User: A methionine sits in a loop of my target, the COQ10 START domain-containing coenzyme Q-binding protein from Actinomycetes. How does this minibinder meet it?

Target: MAQHTESAVVIEAPAEAVLDVIADLESYPTWVKGLQTVEVLTEDEGWADEARFLLDAGVIKDDYVLRYTWDVEEDSTGVVSWELVRAQNLTAMDGSYTLVAEPGGTRVTYRLAVDLRMPLPGMLRRKAERSIVETALTDLKAQVEGTTR

Starting binder: NIVIEKAEKMYKEIRKYLNEKQKKDLDIAYNSYMKWLKKQLKENEGEGEEEKEKIIKQLKYQATFYFKLLYIILMLDDDDEEEEEKKKKKKQ

Co-folded model of the target and the binder:
Amino acid sequence: MAQHTESAVVIEAPAEAVLDVIADLESYPTWVKGLQTVEVLTEDEGWADEARFLLDAGVIKDDYVLRYTWDVEEDSTGVVSWELVRAQNLTAMDGSYTLVAEPGGTRVTYRLAVDLRMPLPGMLRRKAERSIVETALTDLKAQVEGTTR
Amino acid sequence: NIVIEKAEKMYKEIRKYLNEKQKKDLDIAYNSYMKWLKKQLKENEGEGEEEKEKIIKQLKYQATFYFKLLYIILMLDDDDEEEEEKKKKKKQ
């Protein structure tokens, strides 16, 4: 059945540093492979609301809009989530980062579930979701730890 | 039908770059996709010409996206296939 894919990593940085990187959407092209531009379309109280992503990862190209929800506390822990507003091929995209403070850093859990109009066998879907989740966590960790020196 | 021809062309093109396990996985996905595509075309046979053109344009774009995505997915992590080939070499 439809299932989310989830993984977690500990980033050796305070939650504020992690959240700052996550929230800086328009800088994603500098560290997320394949993103050409990210444009924040609307904001709500200083937080990105809708953002447009132009993805060009070699043979894959897409133009999609996500709407963000920032359920975070003043200590920068909590949940950042998004849902698909529109895309050319995706019909659903549920994702979130959950940030929890731990000794030595911040535990970040990434959950992702995607759906397409076209059938994708479950084994290949799971493989794709796992790759996206693992890559996203690895790259986030590298970016946060590289910028917080 | 031009969408079917496009899908067949893309299928053949990416298949060239795949190993035997990846080809089997591609063939499974391709068969499911082609069944879905033919159903989409059949369900829209009764539409007017303007709407049919819109649907065809959308399906052609979706075919490009689907097979490009499939190629990327198939090229990911081949640990299971690599391990199976190691088992075959051990039997030699």

Advisor: The binder's Y33, W36, Q62, F65 and Y66 gather around that methionine, M118. Its third helix also reaches the target's V59 and I60 loop and the helix carrying L124 and K127. All the structures and binding effects here are predicted by computation, not measured in a laboratory.

User: Binder Y66 lies against target M118 and P119 and hydrogen-bonds to the P119 backbone. What does Y66A do?

Advisor: The variant ranks far lower, with no reliable placement on the target. Alanine removes both the ring and the hydroxyl, which probably anchor the binder to this loop.

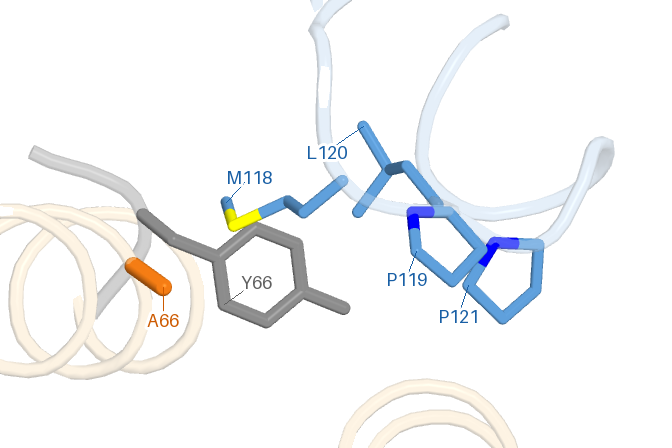
Y66A beside target M118 and P119, with the old side chain gray, the new one orange and target residues blue. Here and below, any dashes link polar atoms that lie close in one sampled model; the description keeps to bonds found in a majority of the models.

User: What about L70I with L74K? L70 grazes target L120 and L124, and L74 rests on L124.

Advisor: That pair ranks lower. I70 packs against target L120, but K74 sits near target K127, and binder Y61 leaves target N89. Trading a nonpolar contact for charge repulsion is a plausible cause, though neither swap is tested alone.

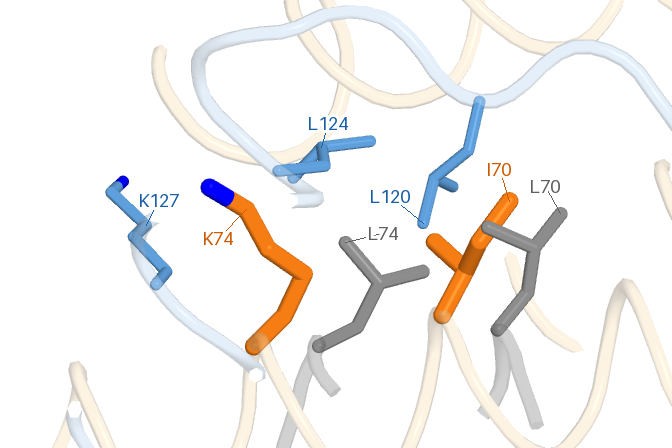
L70I and L74K near target L120, L124 and K127.

User: F65 touches target I60, N89 and M118, while I73 touches target L124, K127 and A128. How do F65I and I73K fare?

Advisor: They rank far lower, and no dependable complex emerges. Losing the aromatic ring could hurt, as could putting lysine into a largely nonpolar patch beside target K127.

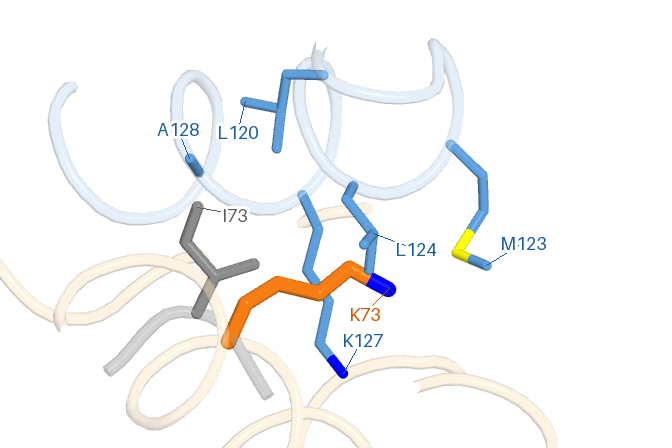
I73K, laid onto the earlier pose, near target L124, K127 and A128.

User: And L76Q? That loop leucine only brushes target K127 and S131.

Advisor: The ranking is about level, so the starting design remains the running best. Q76 hydrogen-bonds to target S131, while binder I28 gains target P121 and binder Y61 loses target N89. The new bond may do little more than replace one with water.

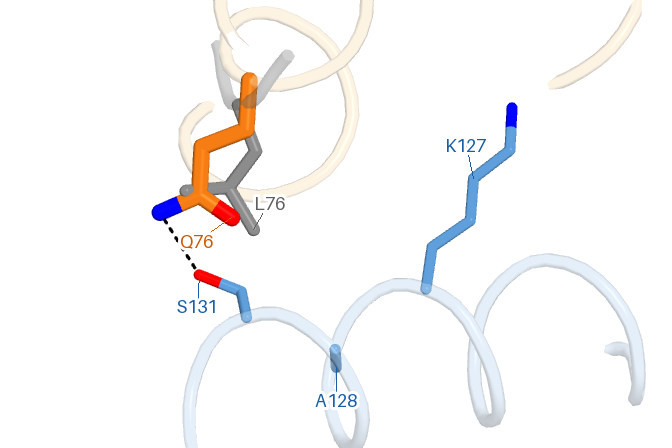
L76Q beside target K127, A128 and S131.

User: E84, in the binder's fourth helix, has no lasting target contact. What happens with E84W?

Advisor: It ranks higher and becomes the running best. W84 lies across target T5, S7, R130, V133 and E134. Binder D79 gains a backbone hydrogen bond to target R130, binder E81 a salt bridge to target R126, and binder K88 a hydrogen bond to the target's E6 backbone. Binder W36 loses its bond to the target's R117 backbone. The broad indole ring probably adds an anchor between the target's strand and helix.

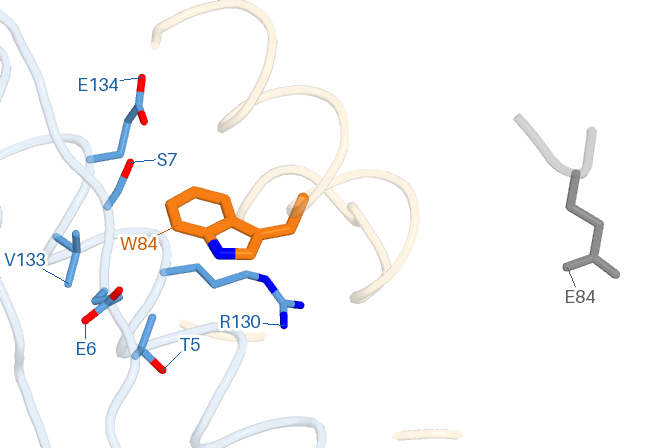
E84W near target T5, S7, R130 and E134, with the old binder laid onto the new pose.

User: Binder K91 now forms a salt bridge with target E134. What about K91R?

Advisor: The rank hardly moves, and lysine stays. R91 keeps the bridge and adds packing against target A8 and V9, so either positive side chain seems to serve.

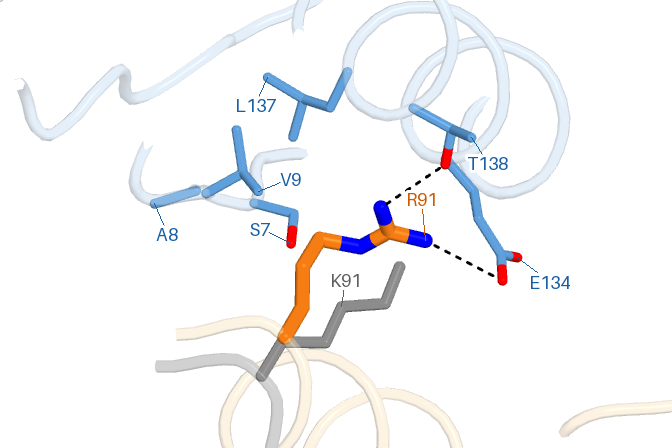
K91R beside target A8, V9 and E134.

User: How about D25N with S32V? D25 touches target M123, and S32 touches target P119.

Advisor: This variant roughly ties with the running best and is set aside. Both new residues keep those partners, and binder W84 gains a hydrogen bond to target E134. Neither the aspartate's charge nor the serine's hydroxyl appears essential.

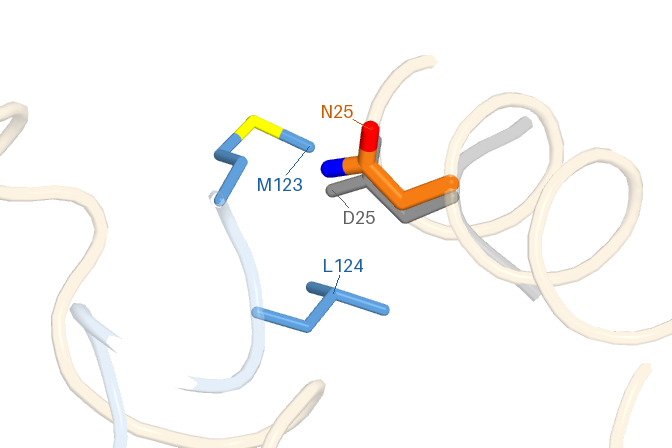
D25N next to target M123 and L124.

User: Y33 rests on target M118, and L69 on target I60 and L116. What do Y33F and L69R do?

Advisor: Together they rank higher, and both join E84W in the running best. F33 still meets target M118. R69 lies along target I60 and K61 and hydrogen-bonds to the G58 backbone. Nearby packing shifts: binder Y66, I72 and I73 gain target L120, G58 and V59 respectively, while binder F65 and I72 lose target I60 and binder K68 loses target V59. Arginine may suit this loop because its stem packs while its tip reaches a backbone carbonyl, but the credit cannot be divided between the swaps.

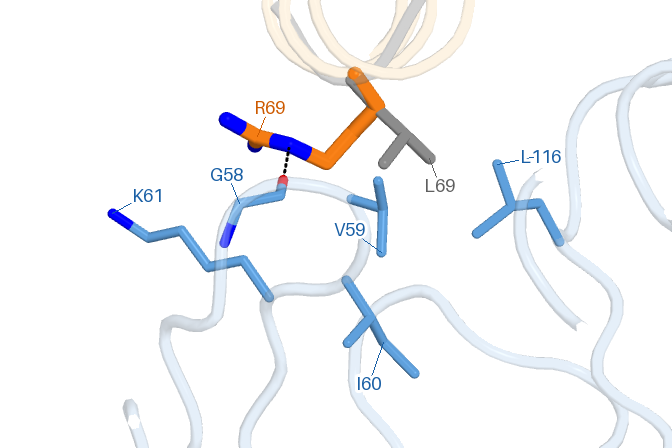
L69R beside target G58, I60, K61 and L116.

User: What about I73T with K90I? I73 now touches target V59, L124, K127 and A128, with a backbone hydrogen bond to K127. K90 has no regular target partner.

Advisor: The pair ranks far lower, and its placement is uncertain. Threonine is smaller and more polar than isoleucine, which could spoil that packing, although this variant alone cannot exclude K90I as the cause.

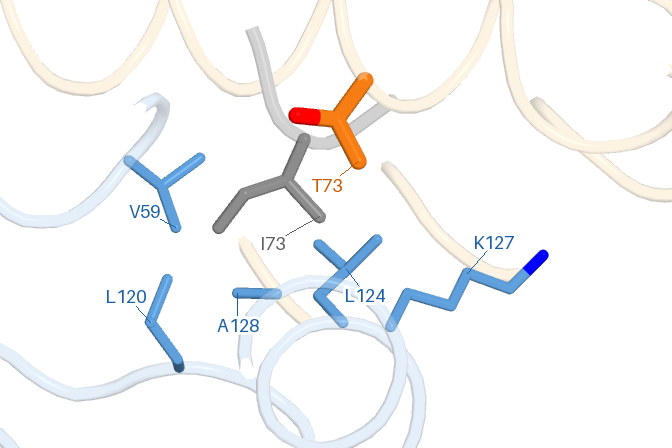
I73T among target V59, L124, K127 and A128.

User: And K68F with K88S? K68 no longer holds a steady contact, while K88 bonds to the target's E6 backbone and touches S7.

Advisor: These rank far lower too, without a trustworthy pose. Serine may be too short to reach the target strand, but either swap could be responsible.

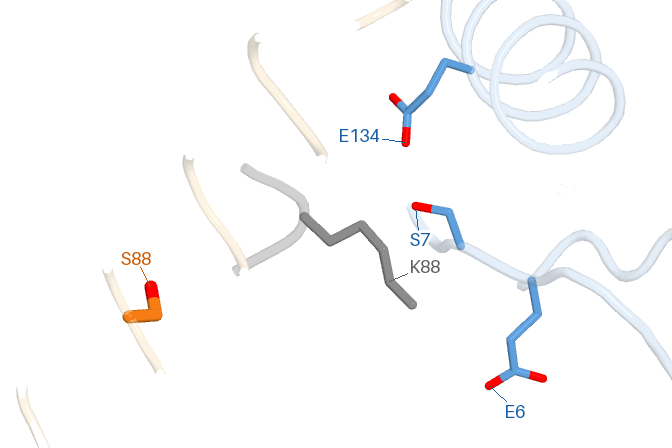
K88S, laid onto the earlier pose, near target E6, S7 and E134.

User: S32 sits against target P119. What does S32A do?

Advisor: It leaves the ranking essentially unchanged, so serine stays. A32 still touches target P119. Serine, alanine and valine all make this contact, suggesting that a compact side chain is enough.

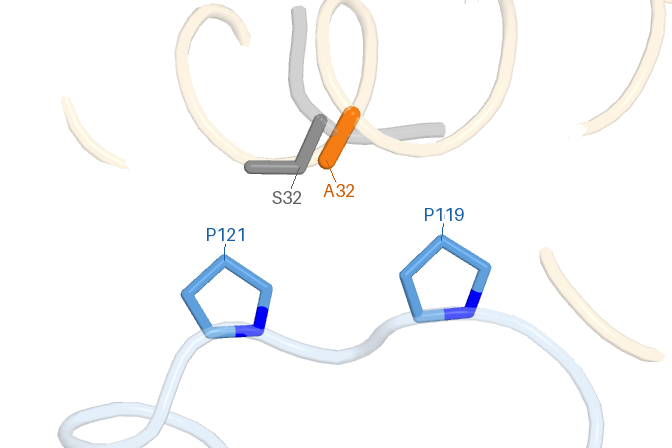
S32A beside target P119 and P121.

User: What about I73T alone, in that patch of target V59, L124, K127 and A128?

Advisor: By itself it ranks far lower, with no convincing docked arrangement, so K90I is not needed to explain the earlier drop. Threonine keeps isoleucine's branching but loses nonpolar bulk and adds a hydroxyl. The patch probably needs a hydrophobic side chain, which also fits the variant containing I73K.

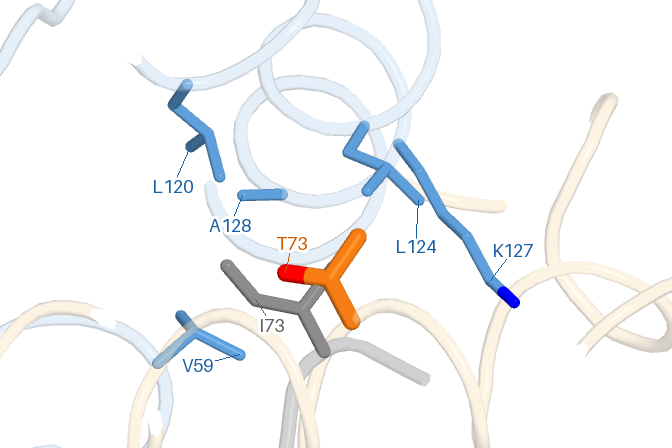
I73T, laid onto the earlier pose, near target V59, L124, K127 and A128.

User: And K68F alone, where the lysine has no persistent target contact?

Advisor: It also ranks far lower and cannot be placed reliably. The contacts don't explain why. This swap is enough to account for the drop when paired with K88S, leaving the serine's own effect unknown.

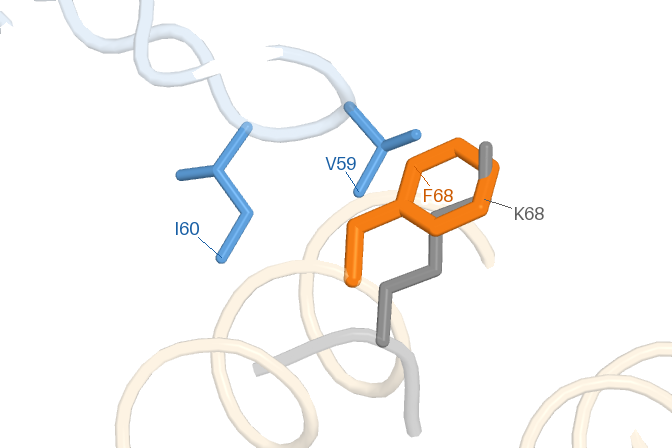
K68F near target V59 and I60.

User: Q62 touches target M118. What if Q62N accompanies I73T, at the patch around target L124?

Advisor: The variant ranks far lower, again with an unresolved pose. Since I73T does that unaided, all this shows about the shorter amide is that it offers no rescue.

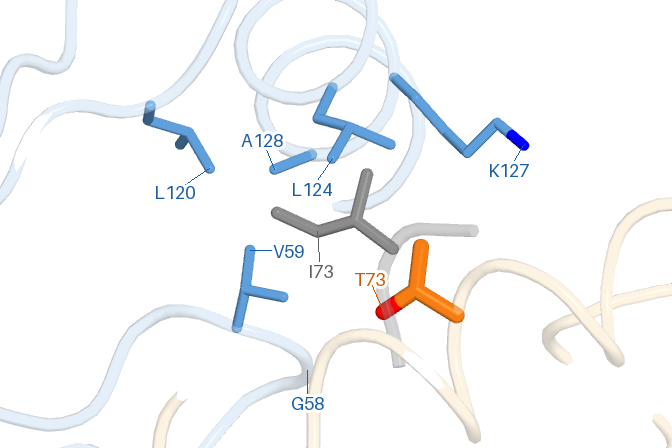
I73T beside target G58, V59, L124 and K127.

User: How does Q58E fare? Binder Q58 makes no sustained contact with the target.

Advisor: It ranks about the same and is not kept. E58 also stays clear of the target, although binder D78 gains a salt bridge to target K127. The added charge is probably tolerated because it lies outside the interface.

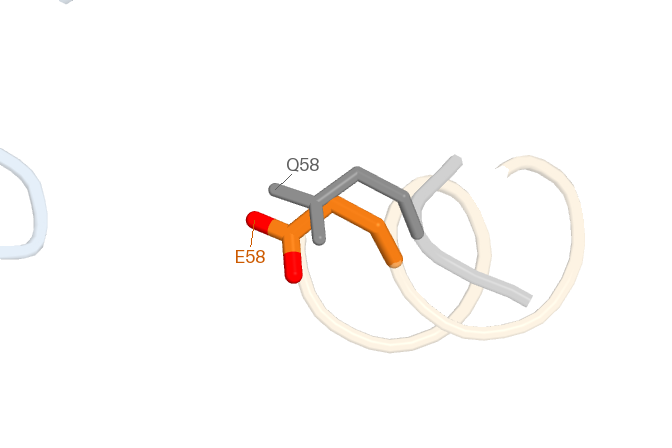
Q58E, with no target residue close enough to be drawn.

User: I28 leans on target P121. What about I28L?

Advisor: There is no real change in rank, and isoleucine stays. Leucine meets the same proline, which seems to accept either shape of hydrophobic side chain.

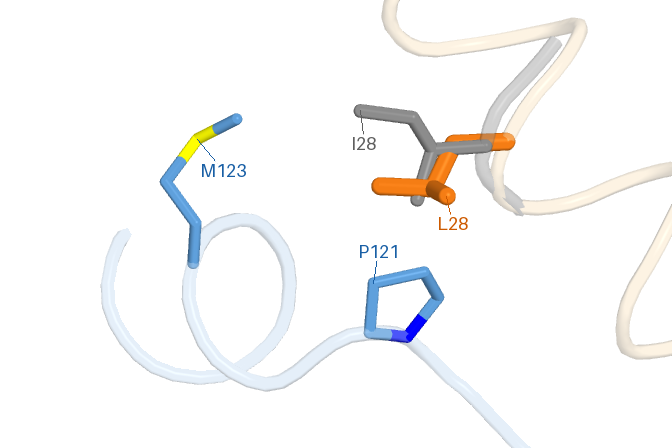
I28L near target P121 and M123.

User: In the running best, D25 touches target L124. What does D25H do?

Advisor: That swap ranks lower. H25 touches target M123 and L124. Binder R69 gains a salt bridge to target D56 but leaves target K61, binder Y66 loses target L120, and binder K91 loses its bridge to target E134. Since asparagine is tolerated in an earlier pair, the ring's bulk shifting the binder seems a likelier cause than the lost charge.

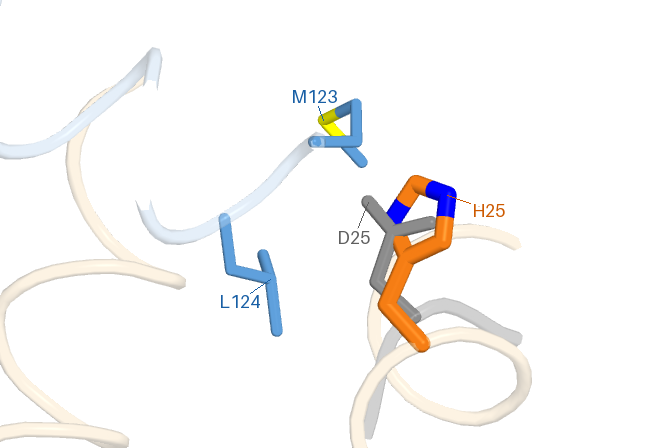
D25H beside target M123 and L124.

User: What about A29V with L76A? A29 touches target P121, and L76 touches target V59 and K127, with a backbone hydrogen bond to K127.

Advisor: The pair ranks far lower, with no well-defined complex. Valine may crowd the proline, or alanine may give up useful packing, and the two effects are not separated.

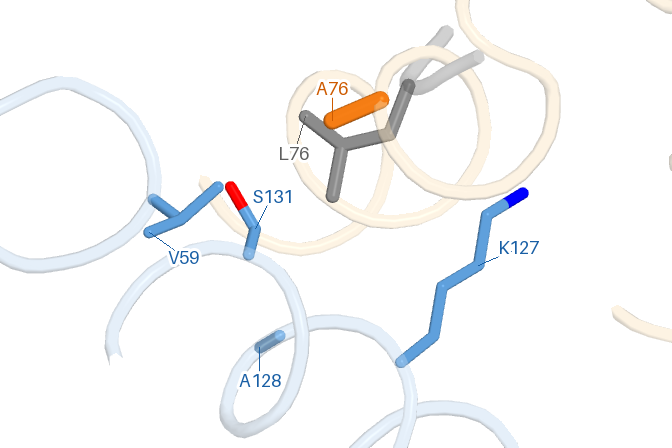
L76A, laid onto the earlier pose, near target V59, K127 and S131.

User: Which design comes out best overall?

Advisor: The one carrying Y33F, L69R and E84W. It ranks far higher than the start, and its interface is predicted with confidence.

Final binder: NIVIEKAEKMYKEIRKYLNEKQKKDLDIAYNSFMKWLKKQLKENEGEGEEEKEKIIKQLKYQATFYFKRLYIILMLDDDDEEEWEKKKKKKQ

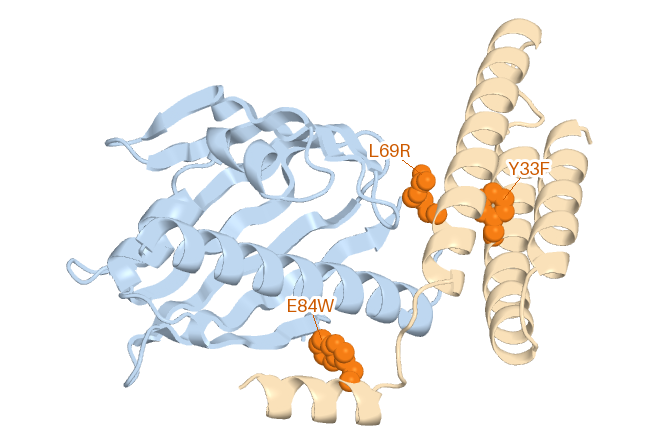
The whole final complex, with the target pale blue, the binder pale orange and the side chains changed by Y33F, L69R and E84W as orange spheres.

User: So what does this target want from a binder?

Advisor: The predictions favor aromatic residues around target M118 and P119, especially binder Y66, with its ring and its hydrogen bond to the target backbone, supported by F33, W36 and F65. They favor a hydrophobic side chain at binder position 73, between target V59 and L124, and tryptophan at 84, spanning the target's strand and helix. Binder R69, reaching the target's G58 backbone, is favored in combination with F33.

There is latitude for compact residues at binder position 32, isoleucine or leucine at 28, and lysine or arginine at 91, opposite target E134. The predictions argue against alanine at binder position 66, polar residues at 73, phenylalanine at 68 and histidine at 25. Less certainly, because the evidence comes from paired swaps, they also disfavor lysine at 74 beside target K127, and enlarging binder A29 while trimming L76.